The target is VirK protein from the Rhizobium/Agrobacterium group, and the sequence below may be one domain of it. The binder is a minibinder. Structures and binding effects on this page are all computed, not measured.

Target: MHYSIAPAIGLGLFLMPLASHAATALPNAGAVQTALTSGETVNVVLDLTKCTSADDQKKPGTMKGGLRISAFLIRPDNSISFSDEHFTITTMDKKPIYQFLRYSLKPDDTVSFTMTTLSMPEMTQKGEVIAYNCKLGDGMSFFKP

Starting design: DISYFQFNDERFLVTLDLDEEKNTARIEIRDKRSGKSESATFSGSLESFPRRTLEFMSAFMRRNGSLDAEGLRAIYKVGLMLKAEGFFEKR

The starting design is modelled with two of its elements against the target. Its first strand runs alongside the target stretch from Ser70 to Ile74, with backbone hydrogen bonds from Ser3, Tyr4, Gln6 and Asn8, while the side chains of Tyr4, Phe5 and Phe7 pack on the target. Its second helix lies over neighbouring target strands. There Tyr76 hydrogen-bonds to Tyr98, Lys77 forms a salt bridge with Glu85, Met81 packs among Ala71, Phe72 and Leu73, and Glu85 of the binder pairs with Arg75 and Arg102. Both chains have a Glu85, so the text says which is meant. Each variant below is compared with the parent, the best design up to that point.

## E85R

This mutation is on the binder's second helix. Glu85 packs on the target's Leu73 and Ser81 and forms salt bridges with Arg75 and Arg102. E85R in the binder, compared with the parent, is predicted to produce much looser binding, and the parent stays as it is. The model no longer settles on a reliable arrangement of the two chains. The likely reason is charge: arginine puts a positive group where the target already presents two.

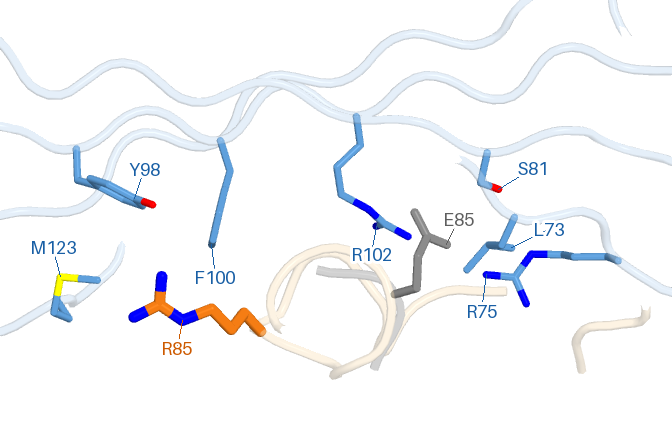
Close-up of E85R laid onto the earlier design's pose, with the old side chain in gray, the new one in orange and target residues, including Arg75 and Arg102, in blue. These views use one predicted model apiece and draw its polar contacts as dashes; some don't hold up in repeat predictions, and the text doesn't count them.

## Y4F

Tyr4 is on the first strand. It packs on the target's Phe72 and Ile74, and its backbone hydrogen-bonds with that of Ile74. Y4F seems to diminish predicted affinity severely, so the parent is kept. The variant gives no dependable pose. The mutation removes only a hydroxyl, which has no listed contact of its own, so the contacts do not explain the size of the drop.

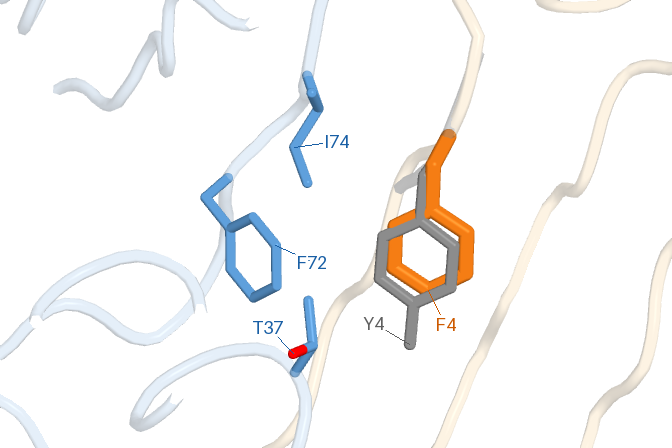
Close-up of Y4F, with the target's Thr37, Phe72 and Ile74.

## D1W

Asp1 begins the binder in a loop, where its backbone hydrogen-bonds to the target's Arg75. The binding outcome for D1W, with the parent as the point of comparison, is a predicted wash, and the mutation is not carried forward. Trp1 makes only slight contact with Arg75 and Pro76. A large aromatic group probably gains little here because it finds so little surface to cover.

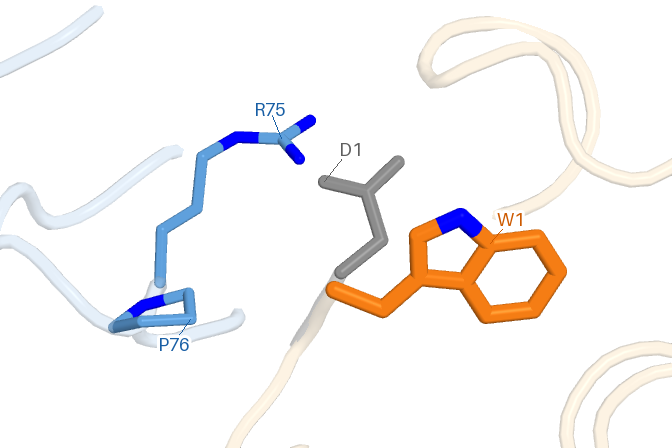
Close-up of D1W, with the target's Arg75 and Pro76.

## Q6R

Gln6, on the first strand, pairs with Phe72 of the target through the backbone and also packs on it. Q6R in the binder, set against the parent, is modelled as producing far looser binding, and the parent remains. No trustworthy pose comes out, so there are no new contacts to read. Arginine is longer and charged, and either property may be unwelcome beside Phe72.

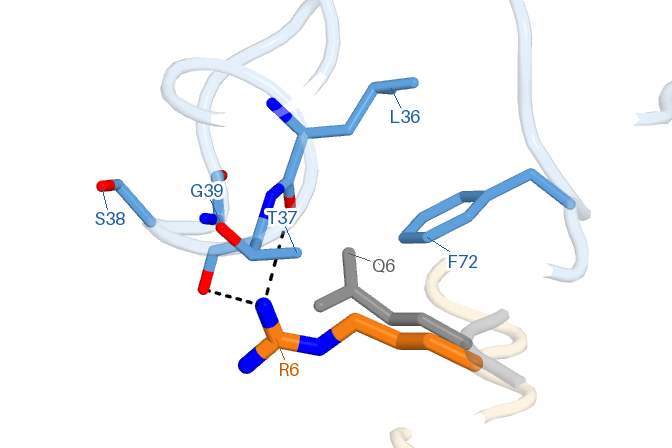
Close-up of Q6R, with target residues including Leu36, Gly39 and Phe72.

## I2L

Ile2 sits in the opening loop and packs on the target's Leu73. I2L seems to leave predicted affinity intact, and the parent is retained. Leu2 now only grazes Ile74, Arg75 and Pro76. The hydrogen bonds from Asp1 to Arg75 and from Ser3 to Ile74 disappear, while the backbone of the binder's Glu85 gains one to Arg75. The two side chains are alike in size and greasiness, which may be why so little changes overall.

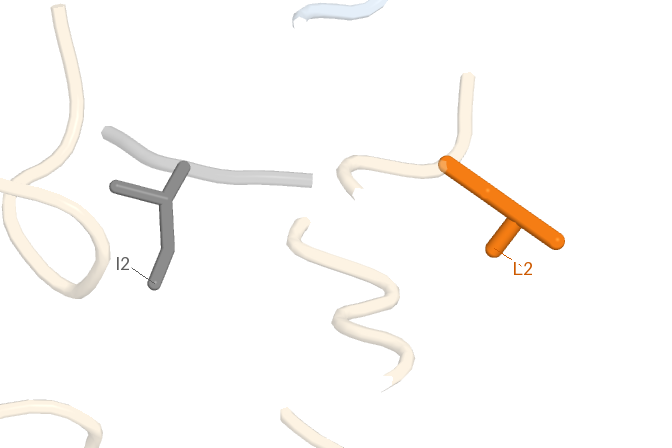
Close-up of I2L, with the old binder laid onto the new pose and no target residue close enough to be drawn.

## N8S

Asn8 is on the first strand. Its side chain hydrogen-bonds to the backbone of the target's Gly39, and its own backbone pairs with Ser70. The binding outcome for N8S, measured against the parent, is a heavy predicted loss, and the mutation is dropped. Ser8 keeps the backbone pairing with Ser70 but not the bond to Gly39, and the salt bridge between Lys77 and the target's Glu85 also goes. Serine is shorter than asparagine and probably cannot reach Gly39.

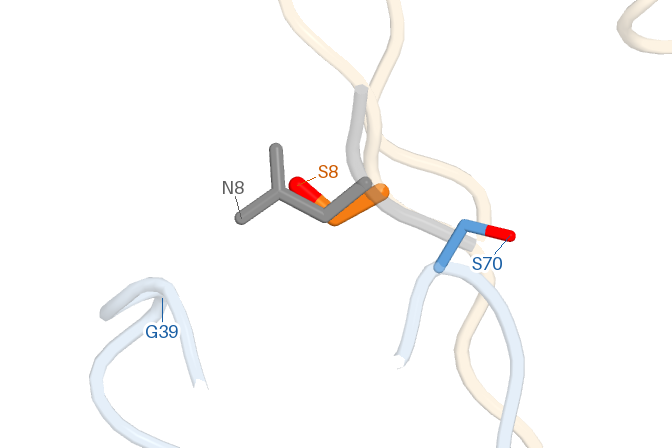
Close-up of N8S, with the target's Gly39 and Ser70.

## F7N

Phe7, also on the first strand, packs on Ser70 and Ala71 of the target. F7N in the binder, compared with the parent, is expected to produce looser binding, so the parent does not change. Asn7 still packs on Ala71 but no longer on Ser70. On the helix, Tyr76 loses its hydrogen bond to Tyr98 and Lys77 its salt bridge with Glu85. A polar side chain is probably a poor replacement for a greasy one against Ala71.

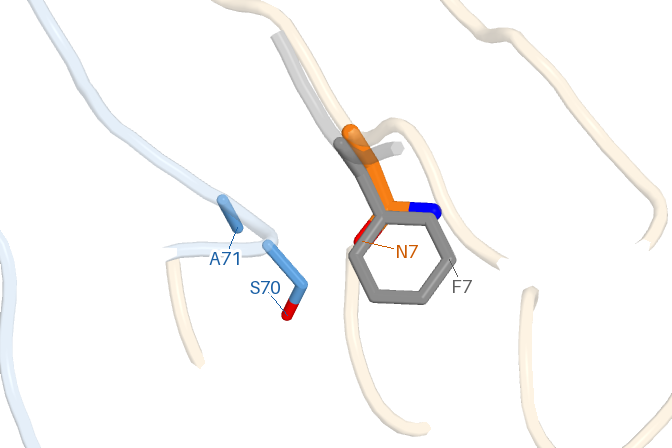
Close-up of F7N, with the target's Ser70 and Ala71.

## Y76R

Tyr76 is on the second helix and hydrogen-bonds to the target's Tyr98. Y76R seems to enhance predicted affinity, and this variant becomes the new parent. Arg76 forms a salt bridge with the target's Glu85, taking over from Lys77, which now packs on Ala71. The backbone of the binder's Glu85 also picks up a hydrogen bond to Arg75. Placing a positive charge near an acidic target residue is the likely benefit.

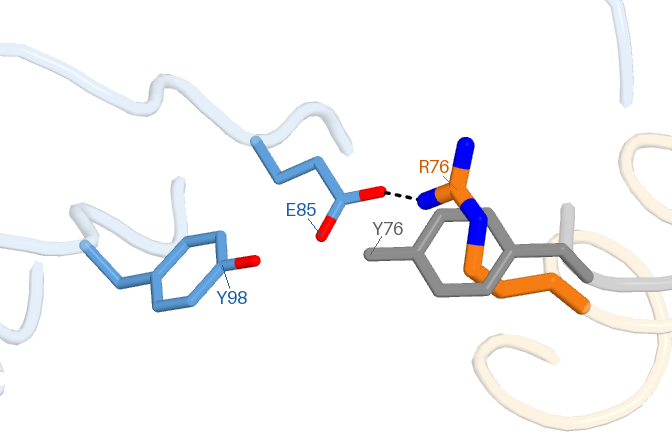
Close-up of Y76R, with the target's Glu85 and Tyr98.

## F7L

This variant returns to position 7, where Phe7 still packs on Ser70 and Ala71. The binding outcome for F7L, relative to the Y76R parent, is a predicted gain, and F7L is carried forward with Y76R. Leu7 packs on Ala71 alone, and Lys77 gains a hydrogen bond to the target's Ser83. Leucine stays greasy while being smaller than phenylalanine, and the new lysine contact may be part of the benefit.

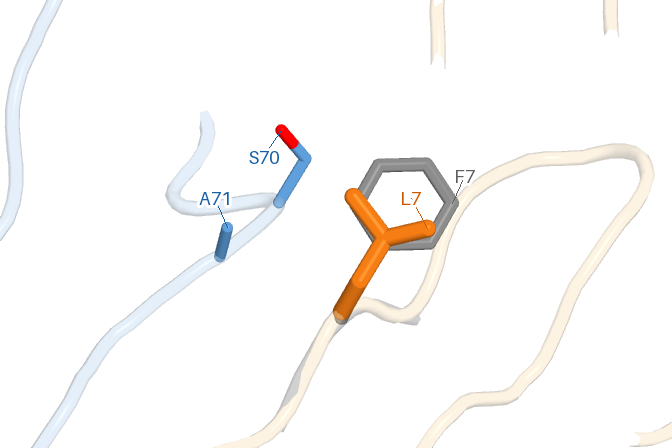
Close-up of F7L, with the target's Ser70 and Ala71.

## L7I

Leu7 packs on the target's Ala71. L7I in the binder, compared with the parent, is predicted to produce far looser binding, and leucine stays. Ile7 still packs on Ala71, but the hydrogen bond from Lys77 to Ser83 is gone. The two side chains match in size and greasiness, so neither explains the drop. The lost lysine contact may contribute, though it hardly accounts for so large an effect.

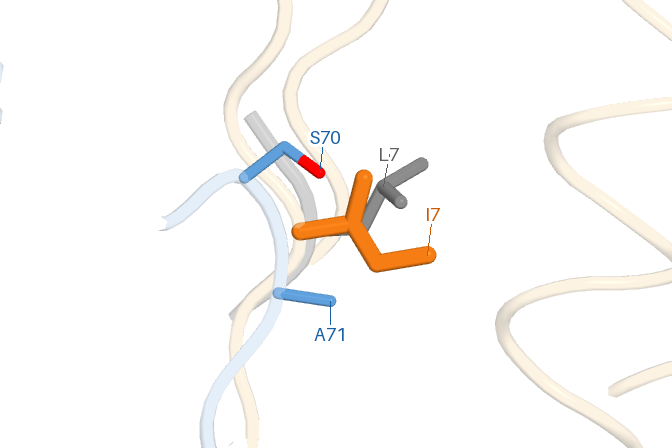
Close-up of L7I, with the target's Ser70 and Ala71.

## Y4F on the newer parent

The mutation at position 4 is tried again, now alongside Y76R and F7L. Tyr4 here packs on the target's Thr37, Phe72 and Ile74 and keeps its backbone bond with Ile74. This time Y4F seems to leave affinity intact, as far as the model can tell, and the parent keeps its tyrosine. Phe4 retains Phe72 and the backbone bond but no longer packs on Thr37 or Ile74. Both residues are aromatic, which may be enough in this background.

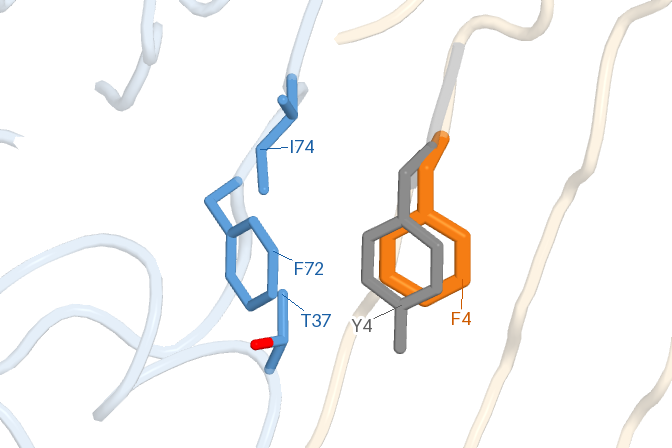
Close-up of Y4F in the newer parent, with the target's Thr37, Phe72 and Ile74.

## L7Y

Leu7 again starts out packed on Ala71. The binding outcome for L7Y, with the parent as the reference, is a large predicted loss, and the mutation is rejected. Tyr7 touches both Ser70 and Ala71, yet Lys77 loses its packing on Ala71 and its hydrogen bond to Ser83. The bulkier side chain possibly displaces the lysine, so the extra contact at position 7 comes at a cost.

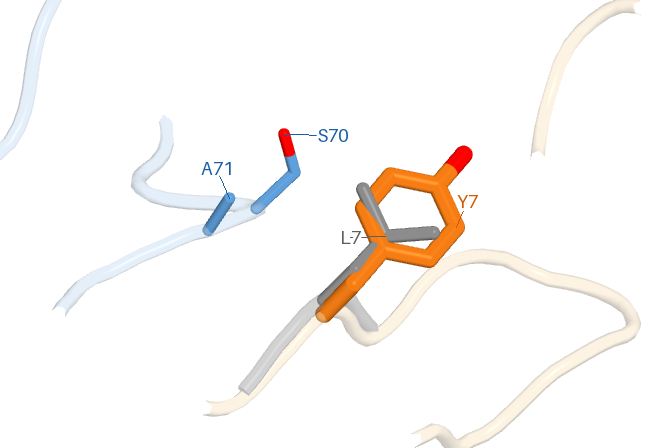
Close-up of L7Y, with the target's Ser70 and Ala71.

## E85S

In the current parent, the binder's Glu85 packs on Leu73 and Ser81, hydrogen-bonds to Arg75 through its backbone, and forms salt bridges with Arg75 and Arg102. E85S in the binder, compared with that parent, is modelled as producing much looser binding, so the glutamate is kept. Ser85 retains only the packing on Leu73. Serine has no charge to offer the two arginines, which probably accounts for much of the loss.

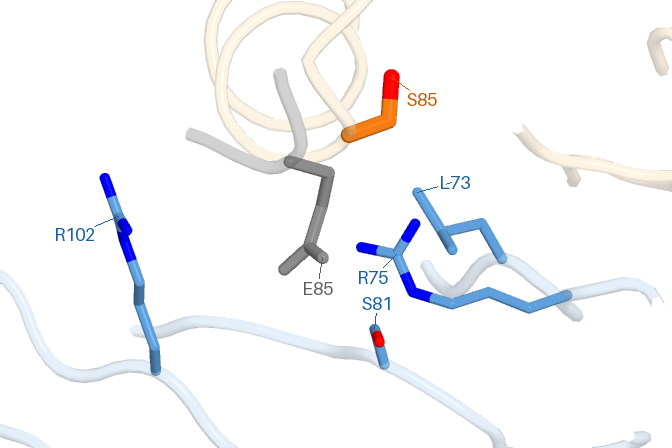
Close-up of E85S, with target residues including Leu73, Arg75 and Arg102.

## Q6R on the newer parent

Gln6 still pairs with Phe72 through the backbone and packs on it. Q6R again seems to diminish predicted affinity sharply, and glutamine remains. Here the pose can be read: Arg6 keeps both contacts with Phe72 and adds a side-chain hydrogen bond to the backbone of the target's Leu36. The contacts therefore look no poorer, and they do not explain the result.

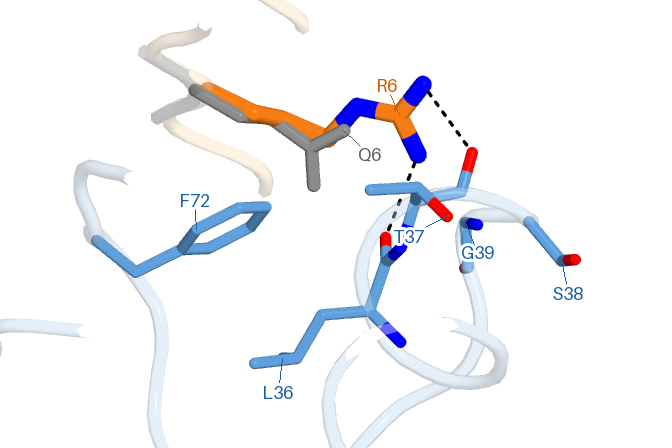
Close-up of Q6R in the newer parent, with target residues including Leu36, Gly39 and Phe72.

## D17E

Asp17 lies on the binder's second strand and has no lasting contact with the target. The binding outcome for D17E, judged against the parent, is a predicted gain, and the mutation joins Y76R and F7L in the new parent. Glu17 does not touch the target either. Elsewhere, Leu80 gains packing on Phe100 while Asp1 loses its packing on Pro76. The charge is unchanged, and the contacts give no clear reason for the improvement.

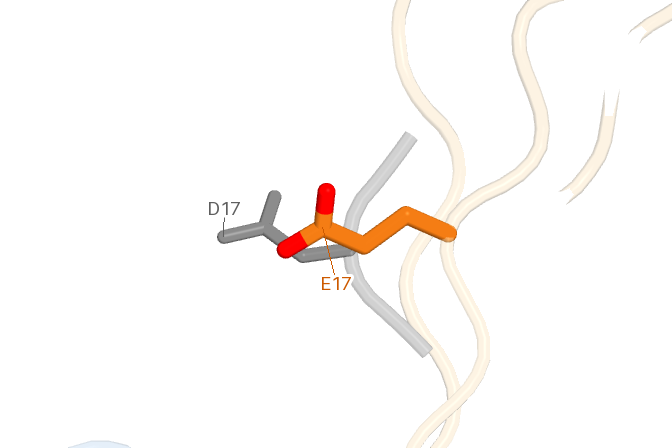
Close-up of D17E, with no target residue close enough to be drawn.

## F42L

Phe42, on the binder's fourth strand, has no steady contact with the target. F42L in the binder, compared with the parent, is predicted to produce equivalent binding, and the parent is unchanged. Leu42 makes no target contact either. One greasy residue replaces another away from the interface, which fits the lack of effect.

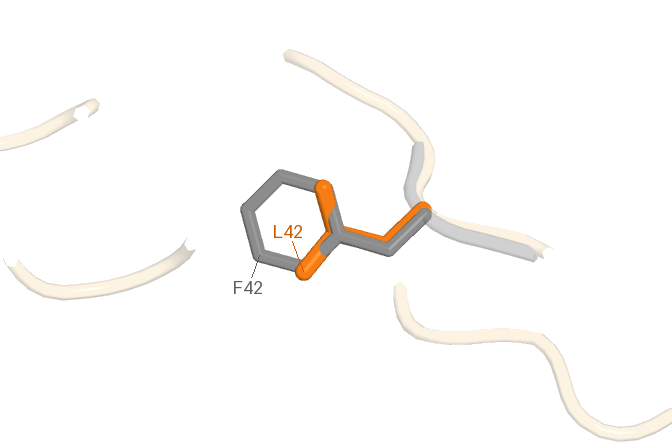
Close-up of F42L, with no target residue close enough to be drawn.

## F5Y

Phe5 is on the first strand and packs on the target's Ala71 and Leu73. F5Y seems to diminish affinity in the prediction, and phenylalanine stays. Tyr5 keeps those contacts and adds Phe72. However, Lys77 exchanges its hydrogen bonds with Ser83 for one with Ser70, and Met81 no longer packs on Ala71. The added hydroxyl may be unwelcome in this greasy patch, with the disturbed helix contacts adding to the cost.

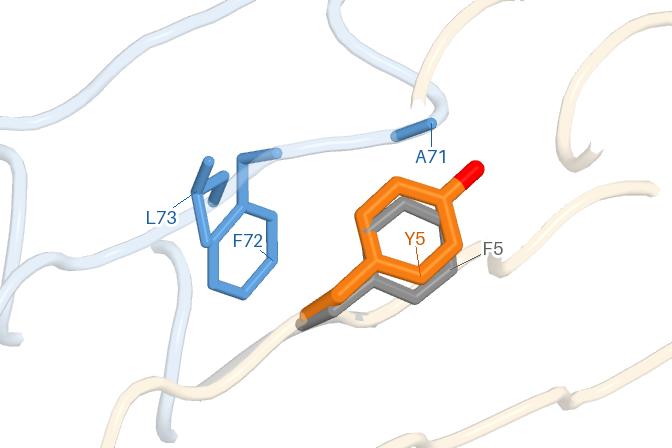
Close-up of F5Y, with the target's Ala71, Phe72 and Leu73.

## M81D

Met81 is on the second helix and packs on the target's Ala71, Phe72 and Phe82. The binding outcome for M81D, with the parent as the comparison, is a predicted gain, and the mutation is carried forward. Asp81 gives up that packing for a hydrogen bond to Ser83, and Leu80 gains packing on the target's Glu85. A polar side chain probably suits the serine better than methionine does.

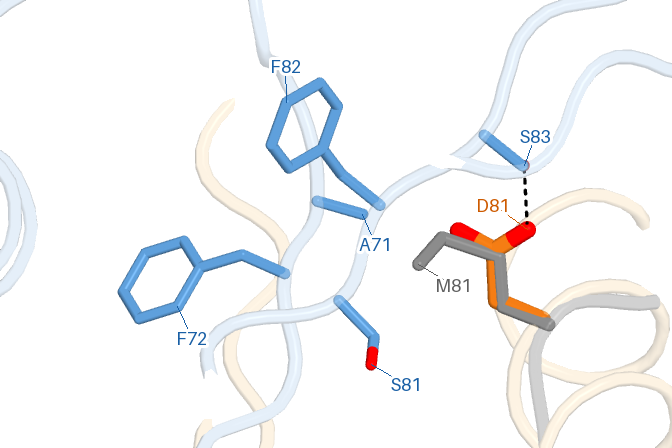
Close-up of M81D, with target residues including Ala71, Phe72 and Ser83.

## K77R

Lys77, on the second helix, packs on the target's Ala71 and hydrogen-bonds to both the side chain and the backbone of Ser83. K77R in the binder, compared with the parent, is expected to produce far looser binding, so lysine is kept. Arg77 holds on to Ser83 and adds Ser70, but loses Ala71, and Leu80 loses its packing on Glu85. Charge is conserved, so it cannot be the cause; arginine's greater bulk may be.

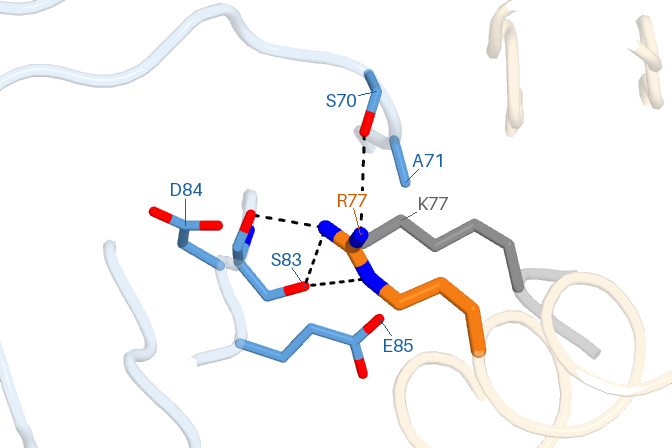
Close-up of K77R, with target residues including Ser70, Ala71 and Ser83.

## The final design

The last parent is the best design overall. It carries Y76R, F7L, D17E and M81D, and is predicted to bind far better than the starting design.

Final design: DISYFQLNDERFLVTLELDEEKNTARIEIRDKRSGKSESATFSGSLESFPRRTLEFMSAFMRRNGSLDAEGLRAIRKVGLDLKAEGFFEKR

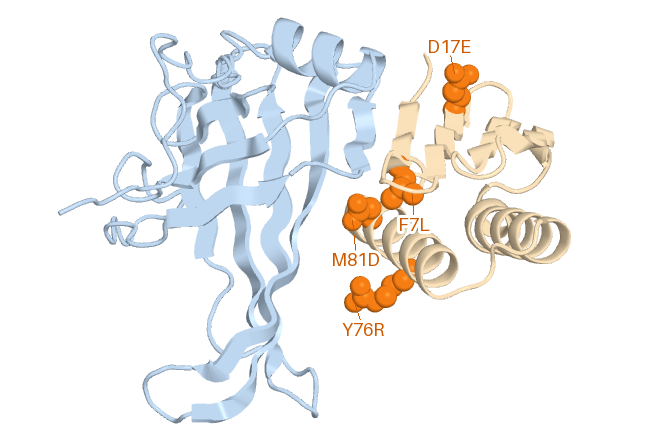
The whole final complex, with the target in pale blue, the binder in pale orange and the side chains that differ from the start as orange spheres.

## What this target wants from a binder

The predictions favor a strand alongside Ser70 to Ile74 of the target and a helix that meets its charged and polar groups.

On the strand, position 7 favors leucine: asparagine does worse than phenylalanine, and isoleucine and tyrosine do much worse than leucine. Position 5 favors phenylalanine over tyrosine. Position 4 wants an aromatic residue, with tyrosine the safer choice because phenylalanine fails in one parent and matches it in another. Position 6 favors glutamine, and arginine is best avoided there, though the contacts do not show why. Position 8 favors asparagine, whose side chain can reach Gly39 where serine's does not.

On the helix, position 85 needs an acid facing Arg75 and Arg102; both a positive and a small neutral replacement are predicted to cost a great deal. Position 76 favors arginine, near the target's Glu85. Position 77 favors lysine, and arginine does not stand in for it despite the same charge. Position 81 favors aspartate, which reaches Ser83, over methionine.

The first two residues appear tolerant, since neither D1W nor I2L shifts the prediction. Away from the interface, F42L is neutral while D17E helps for reasons the contacts leave open. Extra contacts are a poor guide by themselves: L7Y, F5Y and the second Q6R variant all gain some and are still predicted to bind less well.